# Design review: a minibinder against TsaE

The target, tRNA threonylcarbamoyladenosine biosynthesis protein TsaE from Bacteroidia: MGDGTVFALYGDMGVGKTTLIKAICKELGVEETVTSPTFAIVNEYSLPDGAPVYHFDCYRVEKLEELVDLGFEEYVYSDALCFIEWPELVEPLLPEGTVKVTIRGRDNGSRVVDINR

The starting binder, 67 residues long: SRFEREYRRVKPELERALRSGDRRAFRRMKRKVRAAVLKEIPSSIQKPALAALLIAATAFELGIPLQ

Backbone model:
């Protein structure tokens, strides 16, 4: 299924993962305020046509079964856009075709975004 | 991958459009990204999201907020 509707974002704390997700969502026409769902694990936004966008932050998740119990697989196999911050723990659950986005900081303060499809 | 190579190839032109602040140049570059870089990608599911990612990533690297 994974036709690239799932985007896994890697990078250190403070590198700008949420900032990048905000920019992507703005380009897509999302009007809601996009913020990291850190404590809630997942936030939902709407595209202009009403289709859902799911935004996960897995930073505080300690065990994979917490995401299984949340129904994570239902989200990532739903054909909705999914943006996942801190995806390391959930990698076994990610669909084939997940787009991996890595943000790295440079010594001069600039950022580099690598996109692997 | 081929996607990554094509993105790198068009990226300098996208950067120039973003730095210029010229909204017409930016709109042309967005269309070019979709037409040239993403032509092998099915348009119905992935193409709008990947185009948004490429544009946002380029602006993000430059420190330029999207309008």
């Amino acid at each position: 299924m994974g036709d690239g509707t799932v985007f896994a974002l890697y990078g250190d704390m403070g590198v700008g993962k949420t900032t990048l997700i905000k920019a992507i969502c703005k380009e897509l026409g999302v009007e809601e305020t996009v913020t990291s769902p850190t404590f809630a694990i997942v936030n939902e936004y709407s595209l202009p046509d009403g289709a859902p966008v799911y935004h996960f932050d897995c930073y505080r998740v300690e065990k994979l079964e917490e995401l299984v119990d949340l129904g994570f697989e239902e989200y990532v196999y739903s054909d909705a856009l999914c943006f996942i911050e801190w995806p390391e723990l959930v990698e076994p659950l990610l669909p084939e075709g997940t787009v991996k986005v890595t943000i790295r900081g440079r010594d001069n303060g600039s950022r580099v975004v690598d996109i692997n499809r | 991958s081929r996607f990554e190579r094509e993105y790198r190839r068009v990226k300098p032109e996208l950067e120039r459009a973003l730095r210029s602040g010229d909204r017409r140049a930016f709109r042309r570059m967005k269309r070019k990204v979709r037409a040239a870089v993403l032509k092998e990608i099915p348009s119905s599911i992935q193409k709008p999201a990947l185009a948004a990612l490429l544009i946002a990533a380029t602006a993000f690297e430059l420190g330029i907020p999207l309008q």

The site lay between a target helix, carrying Leu20, Ala23, Ile24, Glu27 and Leu28, and strands carrying Phe7, Val101, Ile103, Val113 and Ile115. The binder laid its third helix along this largely hydrophobic groove, with the preceding loop near the target's N-terminus. Every structure and binding effect described here was computed, not measured.

Each trial altered the reference, meaning the best design so far. Substituted residues are the binder's, and their contact partners are the target's.

## 1. Positions 45, 54 and 61

Ile45 to Asn, Leu54 to Arg and Glu61 to Thr were combined. Ile45 had touched Thr5, Leu54 had grazed Ile115, and Glu61 had lain against Val112 and hydrogen-bonded to the Val113 backbone.

Bearing these substitutions, the binder was predicted to bind far less strongly. No reliable pose emerged. Making two hydrophobic side chains polar may have been costly, but no single change could be blamed.

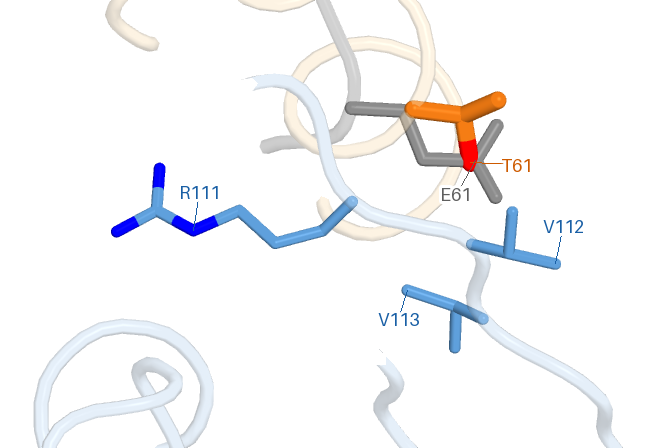
Glu61 to Thr near target Arg111, Val112 and Val113, with the old side chain gray, the new one orange and target residues blue. Here and below, any dashes link polar atoms that lie close in one sampled model; the text counts only contacts that most of the models share.

## 2. Positions 4 and 57

Glu4 to Met accompanied Ala57 to Phe. Glu4 had only brushed Ile115 and Asn116, while Ala57 had rested on Val113.

This variant was expected to bind much less strongly than the reference, and the model could not place it confidently. A rigid ring may not have fitted where a methyl group had faced the strand.

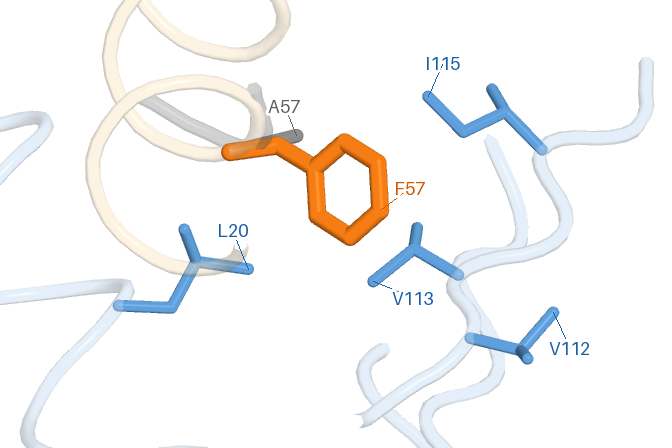
Ala57 to Phe with target Leu20, Val112, Val113 and Ile115.

## 3. Positions 4, 53 and 57

The substitutions were Glu4 to Leu, Leu53 to Met and Ala57 to Val. Glu4 was peripheral and Ala57 met Val113, while Leu53 sat among Phe7, Ile24, Val101 and Ile115.

There was reason to expect binding of about the same strength. Met53 exchanged Val101 for Val99, Val57 added Leu20 and Ile115, and Leu4 skimmed Ile115. The groove apparently tolerated modest hydrophobic changes, though binder Phe3 and Leu50 lost some packing.

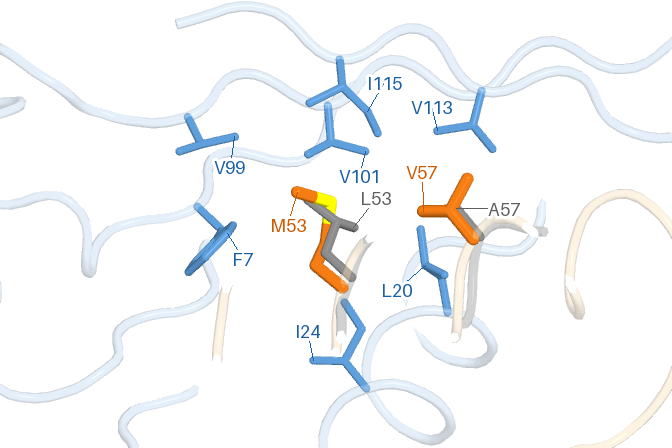
Leu53 to Met and Ala57 to Val among target Phe7, Leu20, Ile24, Val113 and Ile115.

## 4. Positions 49 and 57

Ala49 to Leu was paired with Ala57 to Arg. The first alanine had contacted Phe7 and Leu81, the second Val113.

The pair was expected to weaken binding. Leu49 found no new partners, and Arg57 hydrogen-bonded to the Val113 backbone, but binder Leu50 lost its contact with Phe7. The larger side chains may have kept the helix from seating closely.

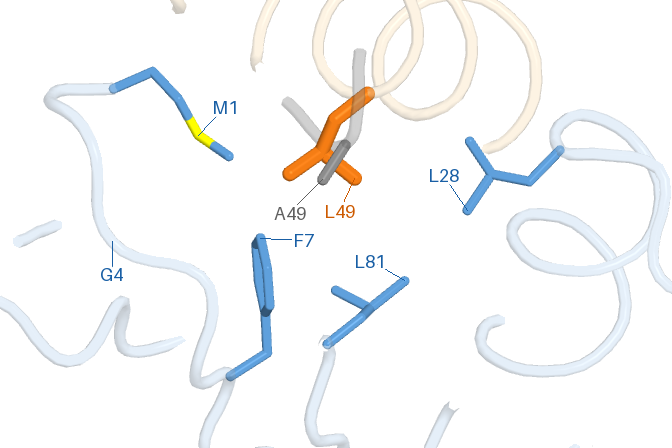
Ala49 to Leu near target Phe7, Leu28 and Leu81.

## 5. Positions 50 and 52

This trial made Leu50 to Val and Ala52 to Val. Leu50 had reached Phe7, Val99 and Arg117, and Ala52 had faced Glu27 and Leu28.

With both valines, predicted binding fell sharply and the pose became uncertain. Valine has a shorter reach than leucine, more bulk than alanine and a lower helix propensity than either, any of which could have mattered.

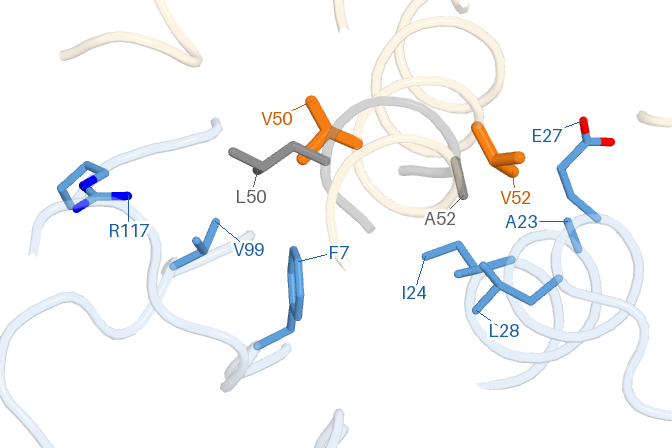
Leu50 to Val and Ala52 to Val with target Phe7, Glu27, Leu28, Val99 and Arg117.

## 6. Positions 30, 44 and 60

Lys30 to Gln, Ser44 to Gly and Phe60 to Leu came together. Lys30 had formed a salt bridge with Glu27, and Ser44 had no lasting partner. Phe60 had covered Gly16, Thr19, Leu20, Ile103, Arg111 and Val113.

The variant was predicted to bind more strongly and became the reference. Gln30 hydrogen-bonded to Glu27, Gly44 made no steady contact, and Leu60 kept Leu20, Ile103 and Arg111. Leucine may have fitted more easily, or glycine may have relaxed the loop, but the effects were not separated.

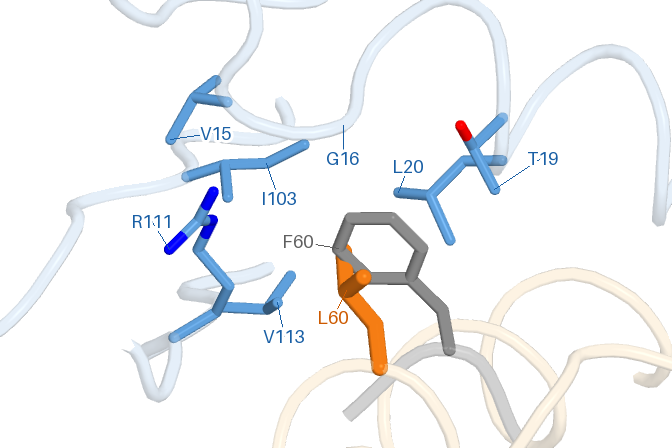
Phe60 to Leu among target Thr19, Leu20, Ile103, Arg111 and Val113.

## 7. Positions 4 and 61

Glu4 to Asp was tested with Glu61 to Gly. Glu4 had grazed Ile115 and Asn116, while Glu61 had lain along Arg111 to Val113 and hydrogen-bonded to the Val113 backbone.

The predictions suggested neither stronger nor weaker binding. Asp4 had no steady partner, and Gly61 only brushed Arg111. The pose shifted, letting binder Arg34 pair with Glu27 and binder Gly44 hydrogen-bond to Asp3 and Gly4, which may have offset the losses.

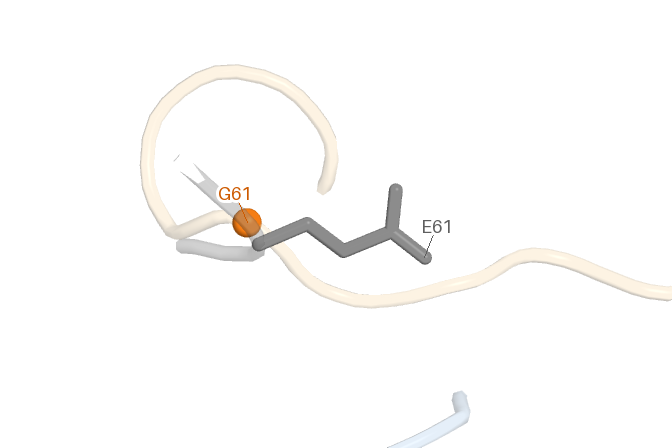
Glu61 to Gly, with the old binder laid onto the new pose and no target residue close enough to draw.

## 8. Positions 53 and 56

Leu53 to Ile was combined with Ala56 to Met. Leu53 had contacted Phe7, Ile24, Val101 and Ile115, whereas Ala56 had lightly touched Leu20 and Ala23.

These changes were expected to reduce binding. Ile53 lost Ile115, and Met56 spread over Ala23, Ile24 and Glu27. Isoleucine's branching may have filled the pocket less well, or methionine may have wedged the helices apart.

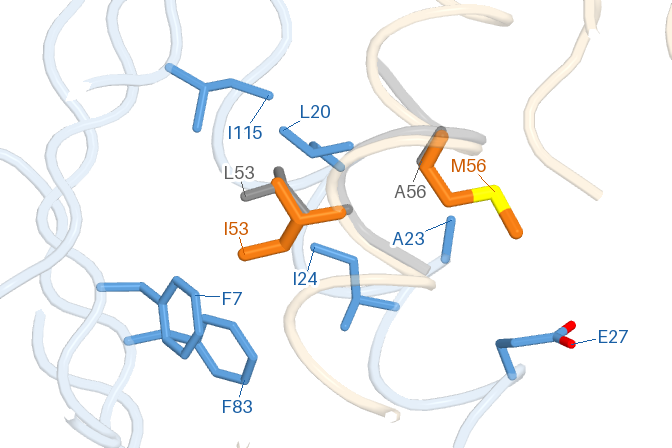
Leu53 to Ile and Ala56 to Met near target Phe7, Ala23, Ile24, Glu27 and Ile115.

## 9. Positions 48 and 53

Pro48 to Val accompanied Leu53 to Gly. Pro48 had rested on Leu28, and Leu53 had filled the middle of the groove.

Carrying these, the binder had a much lower predicted affinity. Val48 retained Leu28, but Gly53 made only faint contact with Leu20, Ile24 and Ile115. An emptied pocket and a less stable helix were the likely causes.

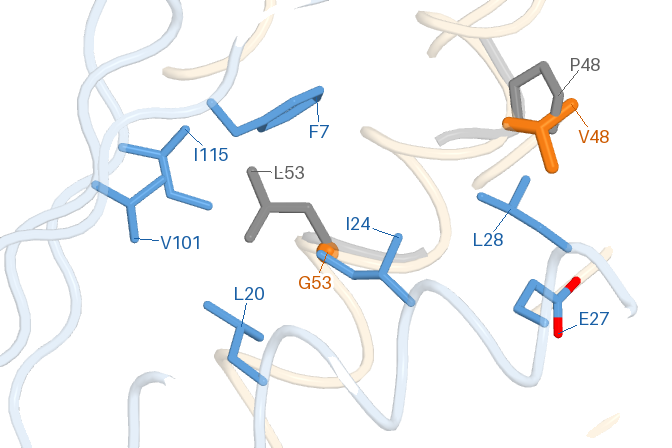
Pro48 to Val and Leu53 to Gly with target Phe7, Ile24, Leu28, Val101 and Ile115.

## 10. Positions 46 and 47

The substitutions were Gln46 to Asn and Lys47 to Arg. Gln46 had lain against Gly4 and Thr5, and Lys47 had no stable contact.

The variant was modelled as binding more strongly than the reference, and replaced it. Asn46 touched Leu81 and made a backbone-to-backbone hydrogen bond with Gly4, while Arg47 remained unengaged. In the shifted pose, binder Gly44 also bonded to Gly4, binder Arg34 formed a salt bridge with Glu27, and binder Phe3 lost its packing. The shorter residue at 46 may have let the loop settle against the target.

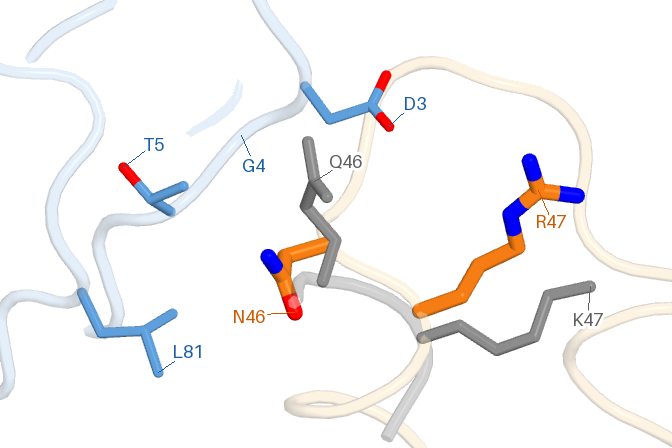
Gln46 to Asn and Lys47 to Arg near target Asp3, Gly4, Thr5 and Leu81.

## 11. Positions 45, 49 and 56

This trial made Ile45 to Leu, Ala49 to Glu and Ala56 to Val. Ile45 now met Val99, Ala49 met Phe7 and Leu81, and Ala56 met Ala23 and Ile24.

There was reason to expect far weaker binding, and no dependable pose was found. A carboxylate against a hydrophobic patch was a plausible cause, as was crowding at either alanine site.

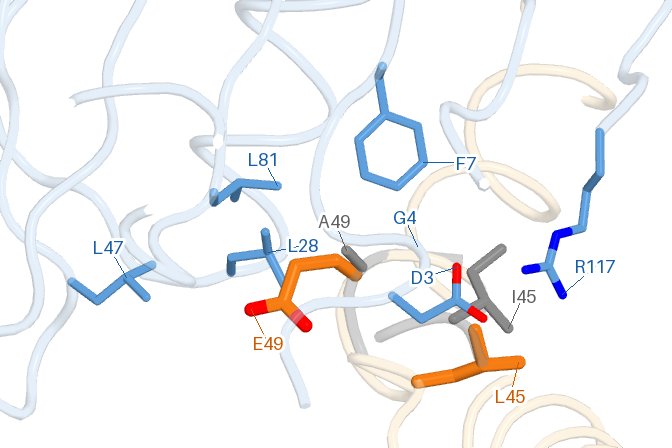
Ile45 to Leu and Ala49 to Glu near target Gly4, Phe7, Leu81 and Arg117.

## 12. Positions 26, 34 and 66

Phe26 to His, Arg34 to His and Leu66 to Asn were combined. All three original residues had met Glu27: Phe26 faintly, Arg34 through a salt bridge, and Leu66 while also covering Ala23.

The set was expected to weaken binding. His26 hydrogen-bonded to Glu27, and Asn66 bonded to the Lys22 backbone while touching Ala23 and Lys26, but His34 had no steady partner. The new hydrogen bonds perhaps failed to repay the lost charge pair and hydrophobic cover.

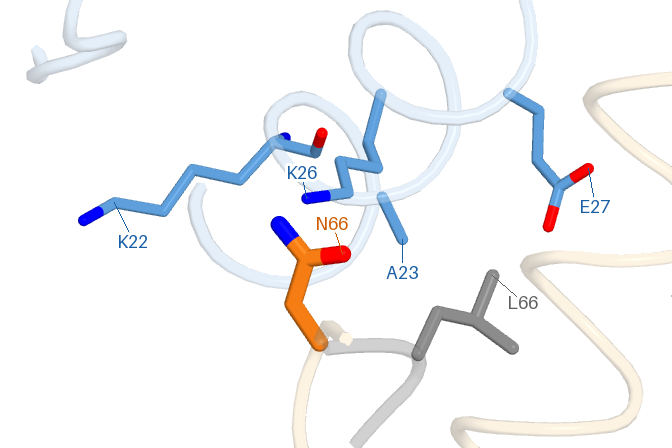
Leu66 to Asn beside target Lys22, Ala23, Lys26 and Glu27.

## 13. Positions 45 and 61

Ile45 to Tyr was paired with Glu61 to Gln. Ile45 had contacted Val99, and Glu61 had run along Arg111 to Val113.

Bearing this pair, the binder was predicted to bind much less strongly. Gln61 preserved the glutamate's contacts, including its hydrogen bond, whereas Tyr45 left Val99 for Gly4 and Arg117. That made tyrosine the likelier cause, although losing the charge at 61 could have contributed.

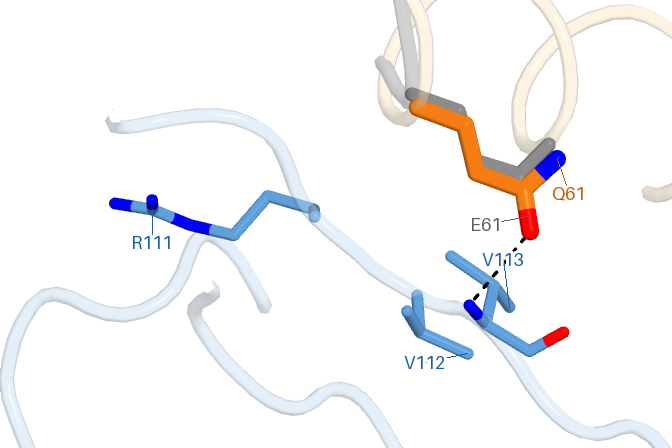
Glu61 to Gln beside target Arg111, Val112 and Val113.

## 14. Positions 12 and 36

Pro12 to Ala and Ala36 to Leu altered the first and second helices. Neither original residue had touched the target consistently.

The variant was expected to bind more strongly and was carried forward as the reference. The new residues also stayed clear of the target, so contacts did not explain the gain. Removing a proline from a helix may have steadied the binder's fold.

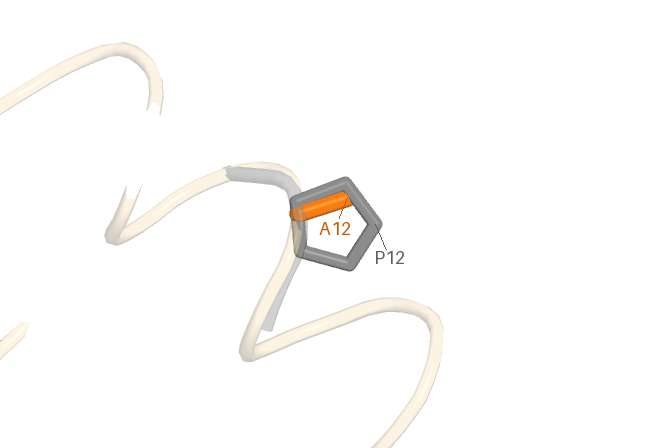
Pro12 to Ala, with no target residue close enough to draw.

## 15. Positions 44, 45 and 61

The substitutions were Gly44 to Gln, Ile45 to His and Glu61 to Met. The Gly44 backbone had hydrogen-bonded to Asp3, Gly4 and Arg117, Ile45 had met Val99, and Glu61 had bonded to the Val113 backbone.

The predictions pointed to much weaker binding, without a trustworthy pose. Both ends of the interface were disturbed, and the loop may have depended on glycine's conformational freedom.

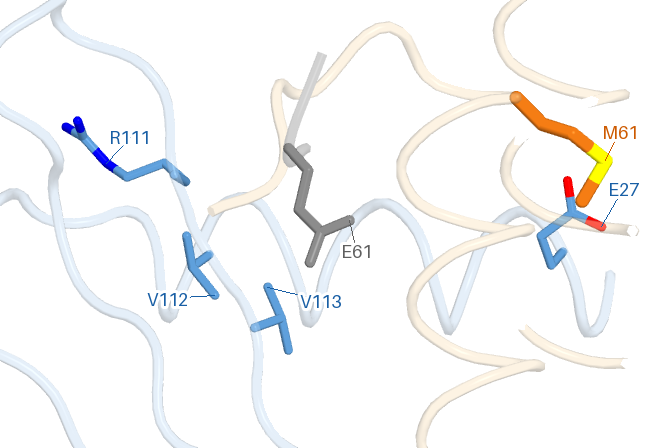
Glu61 to Met with target Glu27 and Arg111 to Val113, the variant laid onto the earlier pose.

## 16. Positions 26 and 30

Phe26 to Leu accompanied Gln30 to Arg. Phe26 had grazed Glu27, and Gln30 had hydrogen-bonded to it.

These were expected to weaken binding greatly, and the binder's placement became uncertain. Charge alone did not explain this, since arginine should complement glutamate. Losing the phenylalanine may have disturbed the binder's own packing.

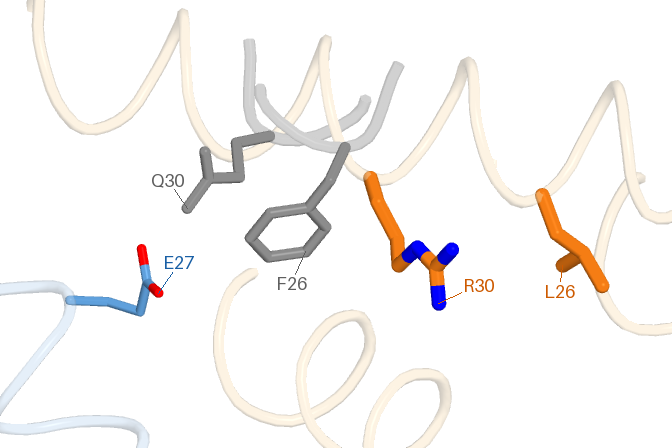
Phe26 to Leu and Gln30 to Arg near target Glu27.

## 17. Positions 30, 60 and 61

Gln30 to His, Leu60 to Tyr and Glu61 to Val came together. Gln30 had bonded to Glu27 and Glu61 to the Val113 backbone, while Leu60 had nestled among Thr19, Leu20, Ile103 and Arg111.

So altered, the binder had far weaker predicted binding and no credible pose. Phenylalanine had been accommodated at 60, so tyrosine's hydroxyl or the accompanying changes were likelier causes than the ring itself.

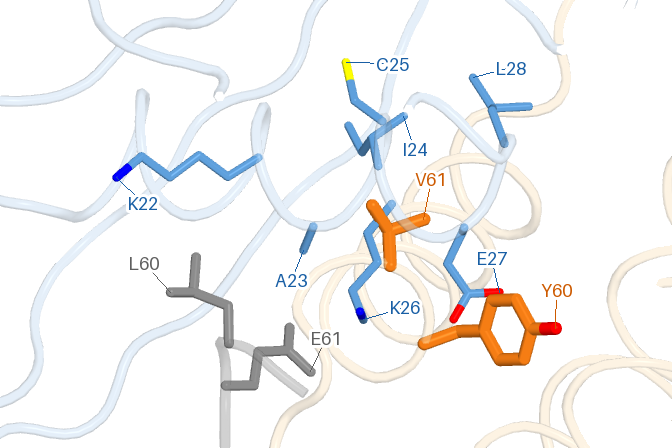
Leu60 to Tyr and Glu61 to Val with target Lys22 to Leu28, the variant laid onto the earlier pose.

## 18. Positions 55 and 60

Ile55 to Gln was tested with Leu60 to Asn. Ile55 had leaned on Glu27, and Leu60 had occupied the pocket by Leu20 and Ile103.

This variant was predicted to bind far less strongly than the reference and could not be placed reliably. Burying an amide in that largely nonpolar pocket was probably unfavorable.

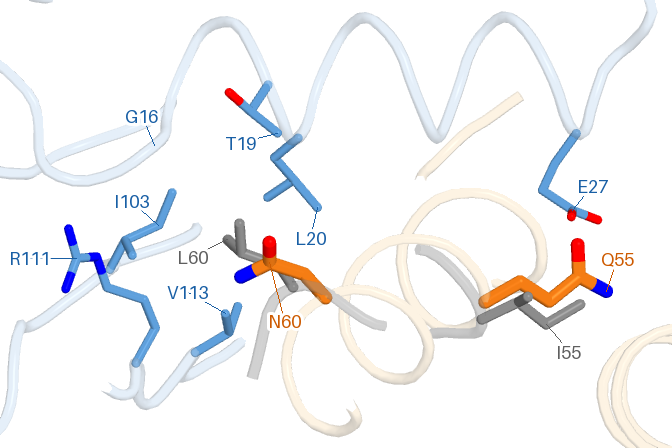
Ile55 to Gln and Leu60 to Asn with target Leu20, Glu27, Ile103 and Arg111, the variant laid onto the earlier pose.

## 19. Positions 44 and 52

Gly44 to Phe was combined with Ala52 to His. Gly44 had hydrogen-bonded to Asp3, Gly4 and Arg117, and Ala52 had fitted against Ile24, Glu27 and Leu28.

There was reason to expect a large loss of binding. Phe44 merely brushed Thr5, and His52 kept only Glu27. The pose shifted, and binder Gln30 and Asn46 lost their hydrogen bonds, suggesting that added bulk had displaced the binder.

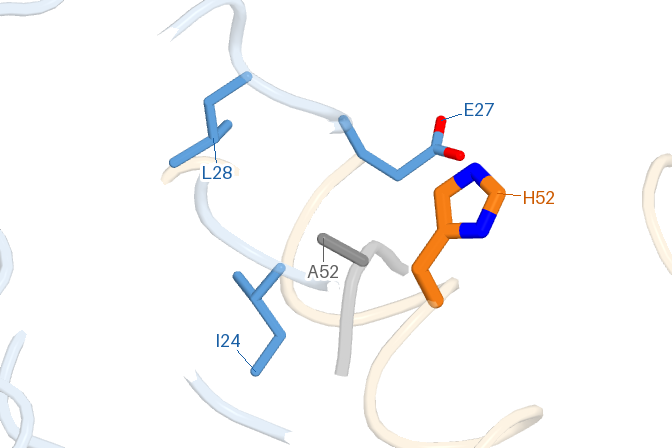
Ala52 to His against target Ile24, Glu27 and Leu28.

## The resulting design

The best design came from trial 14: SRFEREYRRVKAELERALRSGDRRAFRRMQRKVRALVLKEIPSGINRPALAALLIAATALELGIPLQ

It carried Pro12 to Ala, Lys30 to Gln, Ala36 to Leu, Ser44 to Gly, Gln46 to Asn, Lys47 to Arg and Phe60 to Leu. Its interface was modelled confidently, and it was predicted to bind far more strongly than the starting binder.

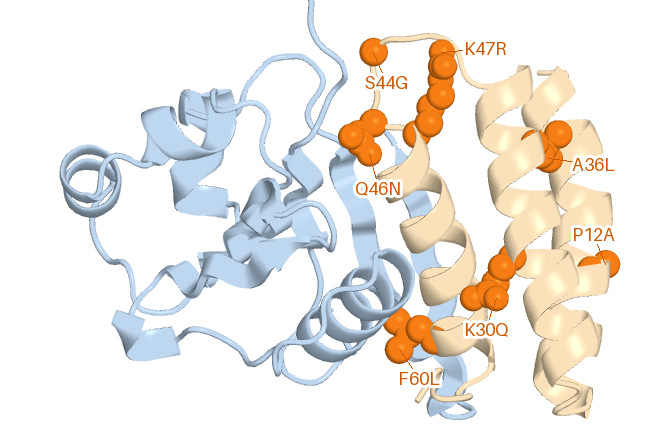
The final complex, with the target pale blue, the binder pale orange and side chains that differ from the start as orange spheres.

## What the target wants from a binder

The predictions favored a helix seated closely in the groove, with binder Leu53 among target Phe7, Ile24 and Ile115, and binder Leu60 against target Leu20 and Ile103. Methionine was tolerated at 53, while variants with isoleucine or glycine there, or tyrosine or asparagine at 60, fared worse. Around these anchors, small residues were favored: alanine at 49, 52 and 56, and alanine or valine at 57.

At the edges, the predictions favored binder Gly44 and Asn46 for backbone hydrogen bonds to the target's N-terminus, Ile45 against target Val99, and Gln30 and Arg34 facing target Glu27. Binder Glu61 bonded to the target's Val113 backbone, although one variant did without it at no predicted cost.

The changes to avoid were bulk at the close-fitting positions and polar groups in hydrophobic pockets, even when a variant gained a hydrogen bond. Because substitutions always came in groups, these preferences remained inferences about individual positions.